# Nanobody design against an Oleidesulfovibrio glutaredoxin

The target was a glutaredoxin from Oleidesulfovibrio, a member of a family of small redox proteins.

Target sequence: MSLQTVAPGDLDARIEQTAQGIVLFHKELCPHCKNMEKVLAKFGAKNPDVELLAVDSEADPAVMEAYGVERVPSLVIVRGGRAVYTRTGLMNPKELTTLYHSV

Starting nanobody: QVQLQESGGGLEQPGGSLRLSCATSGVTYEPDMRGWYRQAPGKQRELVATFWSDGDTGYADFVEGRFTISRDNAKNTVYLQMNGLRPEDTAVYYCHAWEDDEDDDEDYEYWGQGTQVTVSS

The predicted pose of the binder on its target:
């Protein structure tokens, strides 16, 4: 699954439609965010049934507060239309796979 | 078989510098990602820095611009330049490599044995 950009105002509705997924909170001009995009690309190639979403945290800062995200990059794991876990910071592709399956 | 060997650890004063090296042998291709991790006593191993094969780098927030990861293309060696050392940087530092197998669904992870970095308090 490739990473799809979601407008901040649409995120709640999109999560409700998502059985399993990951949301990347990012911003432009963020090298660490670009690093996490590479990690998600590797994950998505091996996990085609997992929706991969991205939201620009600077377009609407309130969206970060709504999901308990304090810094970018952060990942929010989605199960059954709900955000169930949040992780801030960089990780390698193997760590992401392990994290995703432990939640 | 892939082997990673760290060197360059040691004892330093606060504000000092160390350069860690990680030599890689037993590979025919550049791994997709290389990195440095660290583990302090009683803590979980944590990512310090990443270096992707295309040259992109990443750092943990606690690095705060003090460390730089780099690669010597001629020697298949990755470095971590550590400046502005602090007592909280005291840990065993591990070299890491990750690669994706293009021909199947497997990926591979490799670790060095670690090198101790100690920064006096």
């Amino acid at each position: 699954m490739s990473l799809q950009t979601v407008a901040p105002g649409d995120l709640d509705a999109r999560i409700e439609q998502t059985a399993q997924g990951i949301v990347l909170f990012h911003k432009e001009l963020c090298p660490h965010c670009k690093n996490m995009e590479k990690v998600l690309a590797k994950f998505g190639a091996k996990n085609p049934d997992v929706e991969l979403l991205a939201v620009d945290s600077e377009a609407d800062p309130a969206v970060m507060e709504a999901y308990g995200v304090e810094r970018v990059p952060s990942l929010v794991i989605v199960r059954g239309g709900r955000a169930v876990y949040t992780r801030t910071g960089l990780m390698n592709p193997k760590e992401l796979t392990t994290l995703y399956h432990s939640v | 078989q892939v082997q990673l060997q760290e060197s360059g650890g040691g004892l330093e004063q606060p504000g000092g510098s160390l350069r860690l090296s990680c030599a890689t042998s037993g590979v025919t291709y550049e791994p997709d990602m290389r990195g440095w991790y660290r583990q302090a006593p009683g803590k979980q191993r944590e990512l310090v820095a990443t270096f992707w094969s295309d040259g992109d780098t990443g750092y943990a927030d606690f690095v705060e611009g003090r460390f730089t990861i780099s690669r010597d293309n001629a020697k298949n060696t990755v470095y971590l330049q550590m400046n502005g050392l602090r007592p909280e940087d005291t840990a065993v530092y591990y070299c890491h490599a990750w690669e994706d197998d293009e021909d199947d669904d497997e990926d591979y992870e490799y670790w060095g044995q670690g090198t101790q970095v100690t920064v006096s308090s």

The site on the target comprised a helical stretch from Pro31 to Lys46, a helix beginning with Pro93, Lys94 and Glu95, and the loop residues Arg71, Leu90 and Asn92. Residues are numbered sequentially along each chain, not by an antibody scheme.

All structures and binding effects here are computed predictions, not experimental findings. Each design was built on and compared with the best one so far, called the parent.

## CDR2 and CDR3 along the target's helices

The first design put serine in place of Thr50 in CDR2 and glutamine in place of Glu109 in CDR3. Thr50 had hydrogen-bonded to the target's Asn35, while Glu109 had hydrogen-bonded to its Asn92 and rested against Lys94. The predicted interface was less stable, and the parent stayed. Both new residues kept those contacts, but the binder's Trp52 and His96 stopped packing against Asn35 and Asn92, respectively. Losing a methyl group or a negative charge may have loosened the fit.

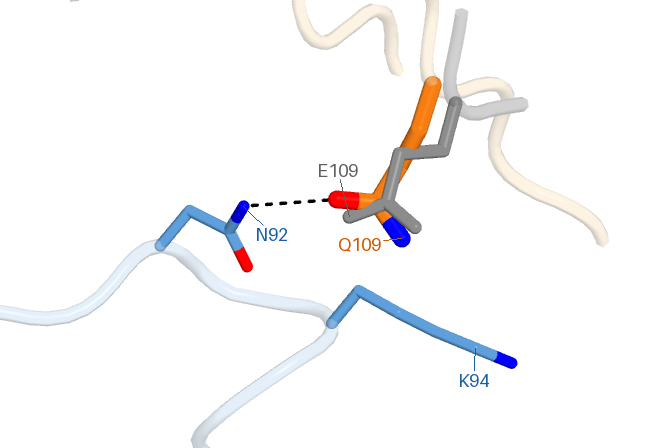
Glutamine in place of Glu109 near the target's Asn92 and Lys94, with the old side chain gray, the new one orange and target residues blue. Dashes in these pictures mark polar contacts in a single prediction; the discussion ignores those that don't recur across predictions.

Next came aspartate in place of both Glu99 and Glu106 in CDR3. Glu99 had no regular partner, and Glu106 made a backbone hydrogen bond with the target's Lys46. This variant was predicted to bind about as well as the parent, which was retained. The backbone bond survived, although the binder's His96 lost its hydrogen bond to the target's Asn92. Shortening these side chains probably mattered little because their charge was preserved.

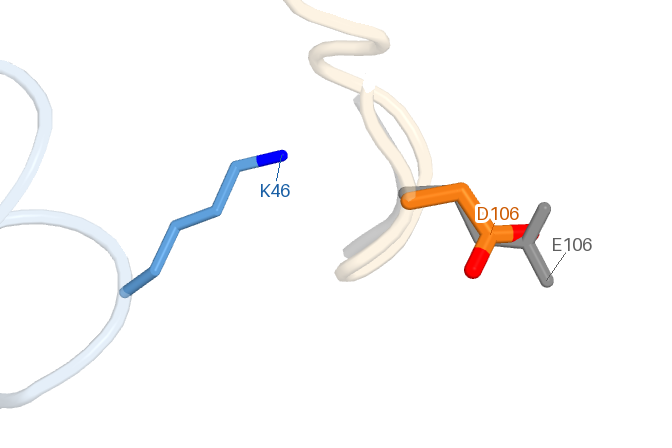
Aspartate in place of Glu106, with the target's Lys46.

Another design combined lysine in place of Asp54 with valine in place of both Thr57 and Asp105. On the target, Asp54 had formed a salt bridge with Lys38, Thr57 had grazed Pro31 and Asn35, and Asp105 had made a backbone hydrogen bond with Lys46. This form was expected to grip far less tightly and was dropped. Lys54 and Val57 found no lasting contact, and Val105 only brushed Lys46. Positive charge facing Lys38 was a likely liability, though it was not tested alone.

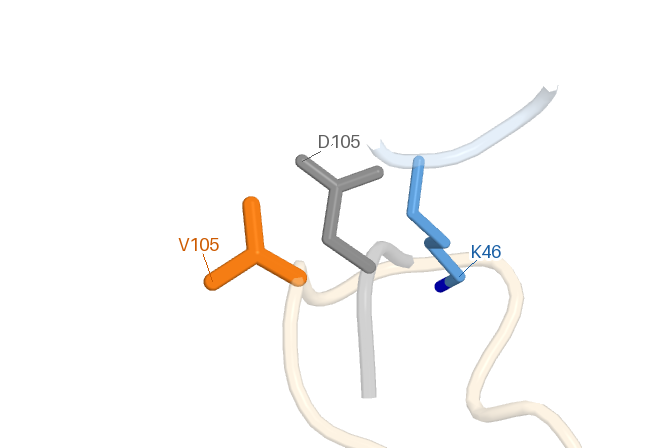
Valine in place of Asp105, with the target's Lys46.

## CDR3 around the target's Pro93

Phenylalanine in place of Trp98 was paired with histidine in place of Asp104. Trp98 had lain against the target's Lys42 and Pro93, while Asp104 had scarcely reached Lys46. Under these mutations, predicted binding was better, and the design became the parent. Phe98 packed against Pro93 and Lys94, and His104 had no steady partner. The binder's Asp105 traded its backbone bond with Lys46 for a salt bridge, and its Asp32 gained packing against Lys42. These adjustments may have helped, but neither mutation could be credited separately.

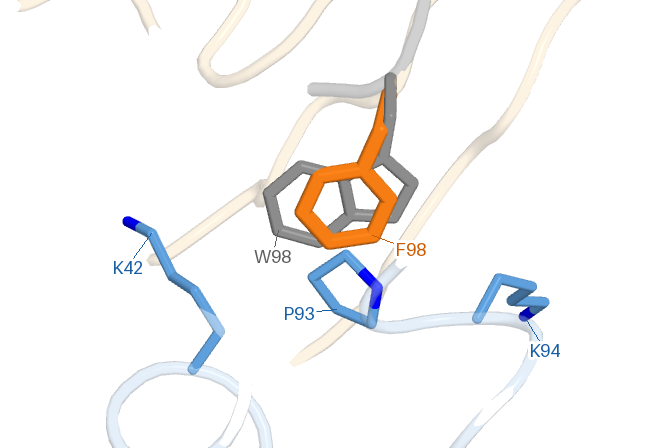
Phenylalanine in place of Trp98, with the target's Lys42, Pro93 and Lys94.

Glutamine in place of Phe98 then replaced the ring lying against the target's Pro93 and Lys94. The interface was predicted to be far less stable, so phenylalanine stayed. No reliable binding pose emerged. Aromatic rings pack well against proline and the hydrocarbon part of lysine, and a flexible polar amide was probably a poor substitute.

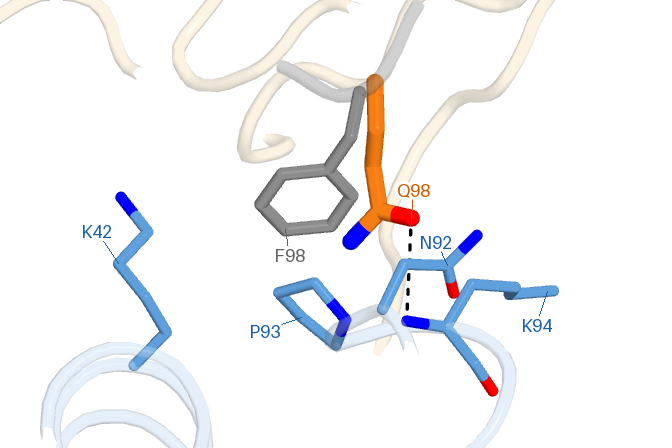
Glutamine in place of Phe98, with the target's Lys42, Asn92, Pro93 and Lys94.

## CDR2 beside the target's His32 and Asn35

Arginine in place of Gly58 came with asparagine in place of Tyr59. Gly58 had lightly touched the target's His32, Asn35 and Leu90, and Tyr59 had made a backbone hydrogen bond with His32. The modelled variant was much less able to bind and was set aside. Asn59 kept the backbone bond, while Arg58 hydrogen-bonded to the backbone of the target's Pro31 and pressed against Pro31, His32 and Asn35. However, the binder's Trp52 and Asp100 lost packing against Lys42, suggesting that added bulk had shifted the nanobody.

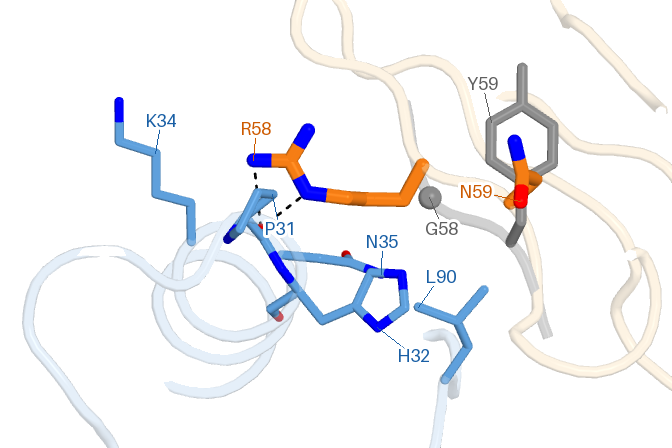
Arginine in place of Gly58 and asparagine in place of Tyr59, with the target's Pro31, His32, Lys34, Asn35 and Leu90.

Alanine in place of Gly58 altered the same light contact with the target's His32, Asn35 and Leu90. Its predicted grip was weaker, and glycine was kept. The new methyl group packed against Asn35 and Leu90, so the contacts alone did not explain the loss. Together with the arginine design, this suggested a need for glycine's small size or backbone freedom.

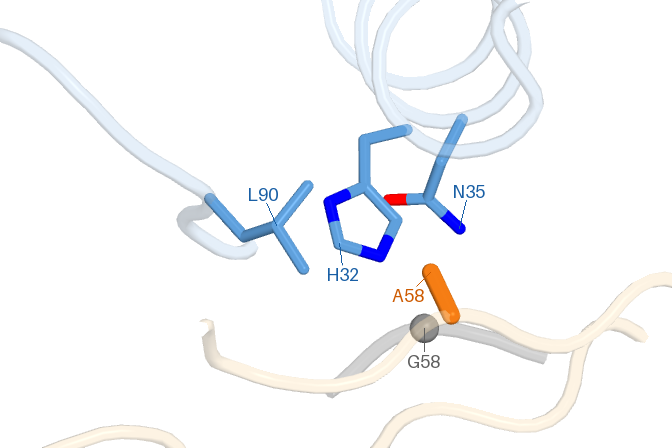
Alanine in place of Gly58, with the target's His32, Asn35 and Leu90.

## CDR3 facing the target's Lys46 and Lys94

Lysine in place of Asp107 reversed the charge of a residue that lay against the target's Lys46 in the parent. Computed binding was far worse, and the mutation was discarded. The nanobody no longer had a credible pose. A positive side chain near the target's Lys46 and Lys94 probably brought repulsion where the acid had offered attraction.

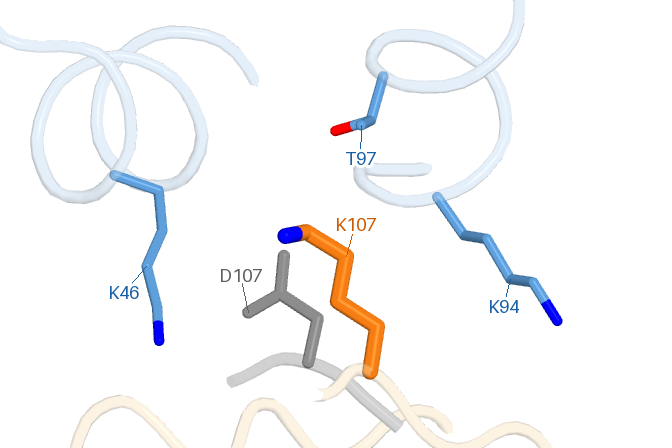
Lysine in place of Asp107, with the target's Lys46, Lys94 and Thr97.

The next design had glutamine in place of Asp105, valine in place of Asp107 and threonine in place of Glu109. Asp105 had formed a salt bridge with the target's Lys46, Asp107 had leaned on that lysine, and Glu109 had leaned on Lys94. The modelled interface was much less stable, leaving the parent unchanged. Thr109 still met Lys94, but Gln105 and Val107 hardly reached Lys46, and the binder's Asp100 lost its salt bridge to Lys42. The combined loss of negative charge was the likely cause.

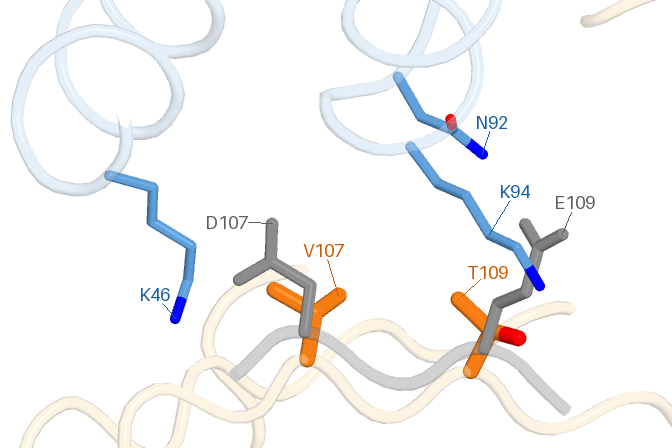
Valine in place of Asp107 and threonine in place of Glu109, with the target's Lys46, Asn92 and Lys94.

## The binder around the target's Lys38

Leucine in place of Asp56 removed a CDR2 salt bridge to the target's Lys38. The variant was predicted to be better able to bind and became the parent. Leu56 lay across Lys34, Asn35 and Lys38. With the binder's Asp54 still available to pair with Lys38, covering the hydrocarbon stems of these lysines was apparently worth more than another acid.

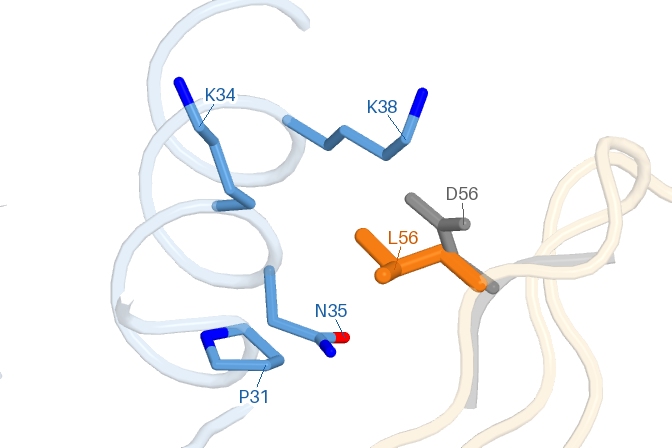
Leucine in place of Asp56, with the target's Pro31, Lys34, Asn35 and Lys38.

Phenylalanine in place of Trp52 changed a CDR2 residue that hydrogen-bonded to the target's Asn35 and packed against Lys38, Val39, Lys42 and Pro93. This form was expected to hold the target far less tightly, so tryptophan remained. Phe52 reached only Asn35 and Lys38, and the binder's Phe98 lost contact with Lys94. The smaller ring lacked the indole NH and seemingly could not span the two helices.

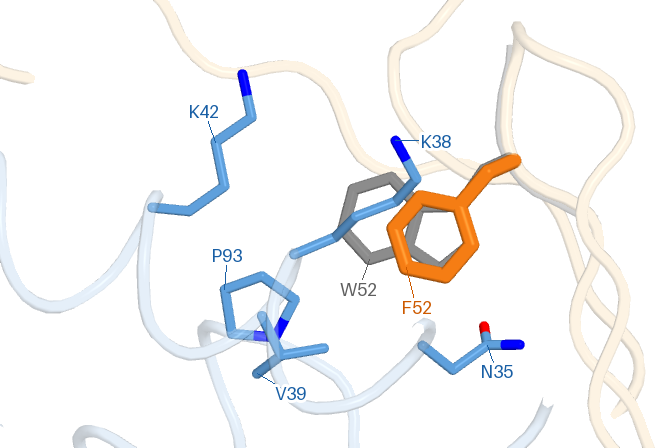
Phenylalanine in place of Trp52, with the target's Asn35, Lys38, Val39, Lys42 and Pro93.

Alanine in place of Leu56 shortened the side chain covering the target's Lys34, Asn35 and Lys38. Under this mutation, predicted binding was far worse, and leucine was retained. Ala56 touched only Lys38. This implied that leucine's benefit came from the surface it covered, rather than simply from removing aspartate.

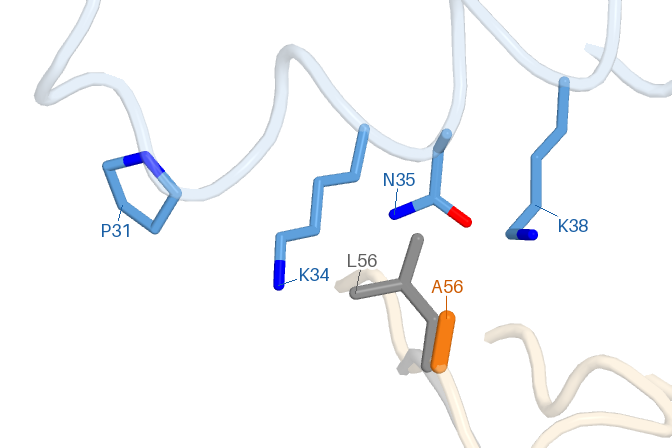
Alanine in place of Leu56, with the target's Pro31, Lys34, Asn35 and Lys38.

Phenylalanine in place of Asp54 was combined with proline in place of Glu102 in CDR3. In the parent, these acids formed salt bridges with the target's Lys38 and Lys42, respectively. The computed interface was far less stable, and neither mutation was kept. No dependable pose was found. Lost charge pairing could account for this, as could proline's constraint on the loop.

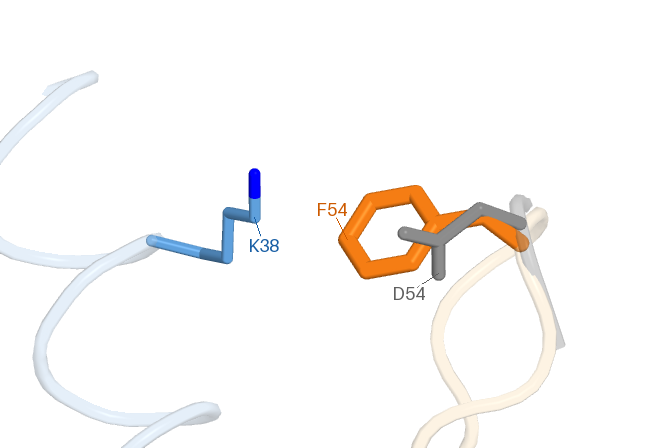
Phenylalanine in place of Asp54, with the target's Lys38.

## The binder around the target's Leu90 to Lys94

One design put phenylalanine in place of the binder's Pro31 and leucine in place of Met33, both in CDR1, with tryptophan in place of Phe98. The proline had no lasting contact, Met33 rested on the target's Asn92, and Phe98 on its Pro93 and Lys94. The variant was predicted to bind better and became the parent. Phe31 made no steady contact either, Leu33 kept Asn92, and Trp98 again met Lys42 and Pro93. The contacts did not explain the gain. Since both rings at position 98 had appeared in improved designs, neither was established as superior.

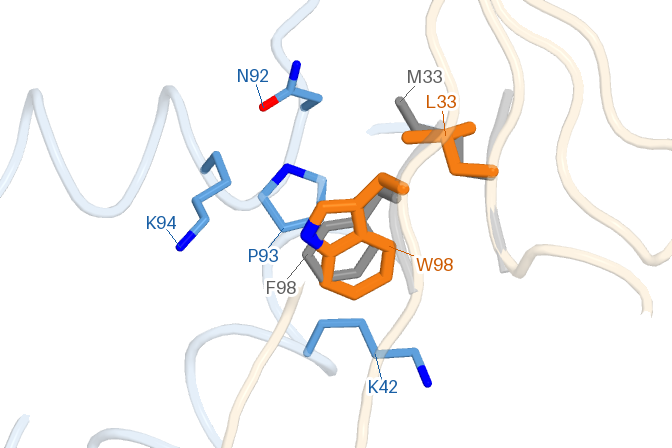
Tryptophan in place of Phe98 and leucine in place of Met33, with the target's Lys42, Asn92, Pro93 and Lys94.

Isoleucine in place of Thr50 removed the hydroxyl from a CDR2 residue hydrogen-bonded to the target's Asn35. The predicted grip was about as tight as before, and the parent stayed. Ile50 packed against Asn35 and Leu90, and the framework's Leu47 gained contact with the target's Met91. Nonpolar packing apparently made up for the lost bond.

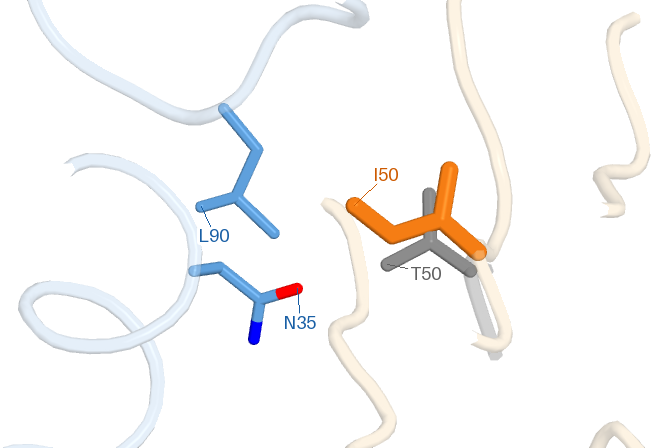
Isoleucine in place of Thr50, with the target's Asn35 and Leu90.

Tyrosine in place of Glu109 replaced the acid resting on the target's Lys94. Modelled binding was far worse, and glutamate was kept. Tyr109 still touched Lys94, and the binder's Asp107 gained a salt bridge to Lys46, but Asp105 lost its own. The binder's His96 and Asp100 also lost packing against Asn92 and Lys42. As with the glutamine and threonine designs, this suggested that the acid helped position CDR3.

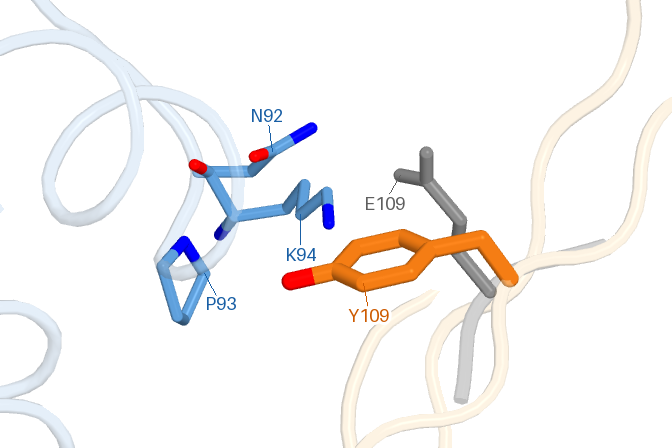
Tyrosine in place of Glu109, with the target's Asn92, Pro93 and Lys94.

## The resulting interface

The best design carried phenylalanine in place of Pro31, leucine in place of Met33, leucine in place of Asp56 and histidine in place of Asp104, with position 98 back to tryptophan. It was predicted to bind far better than the starting nanobody, and its interface was modelled with confidence.

Final nanobody: QVQLQESGGGLEQPGGSLRLSCATSGVTYEFDLRGWYRQAPGKQRELVATFWSDGLTGYADFVEGRFTISRDNAKNTVYLQMNGLRPEDTAVYYCHAWEDDEDHDEDYEYWGQGTQVTVSS

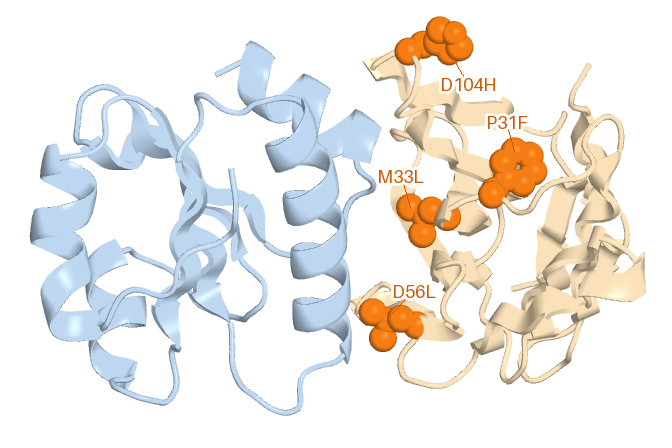
The final complex, with the target pale blue, the binder pale orange and side chains that differ from the start as orange spheres.

The predictions favored a binder with a hydrophobic center flanked by acids. At the center, they called for Trp52 spanning the target's Asn35 to Pro93, an aromatic ring at binder position 98 against Pro93, and Leu56 across Lys34, Asn35 and Lys38. Glycine was preferred at binder position 58, while position 50 accepted threonine or isoleucine.

Among the acids, they favored Asp54 for the target's Lys38, Asp100 and Asp105 for Lys42 and Lys46, and Asp107 and Glu109 near Lys94, although much of this evidence came from combined mutations. The framework's Tyr37, Leu47 and Asp61, which met the target's Asn92 and Glu95, Leu90, and Arg71, respectively, were never varied.

The predictions argued against positive charge facing the target's lysines, neutralizing the CDR3 acids at 105, 107 and 109, shrinking Trp52 or Leu56, glutamine at 98, and added bulk at 58.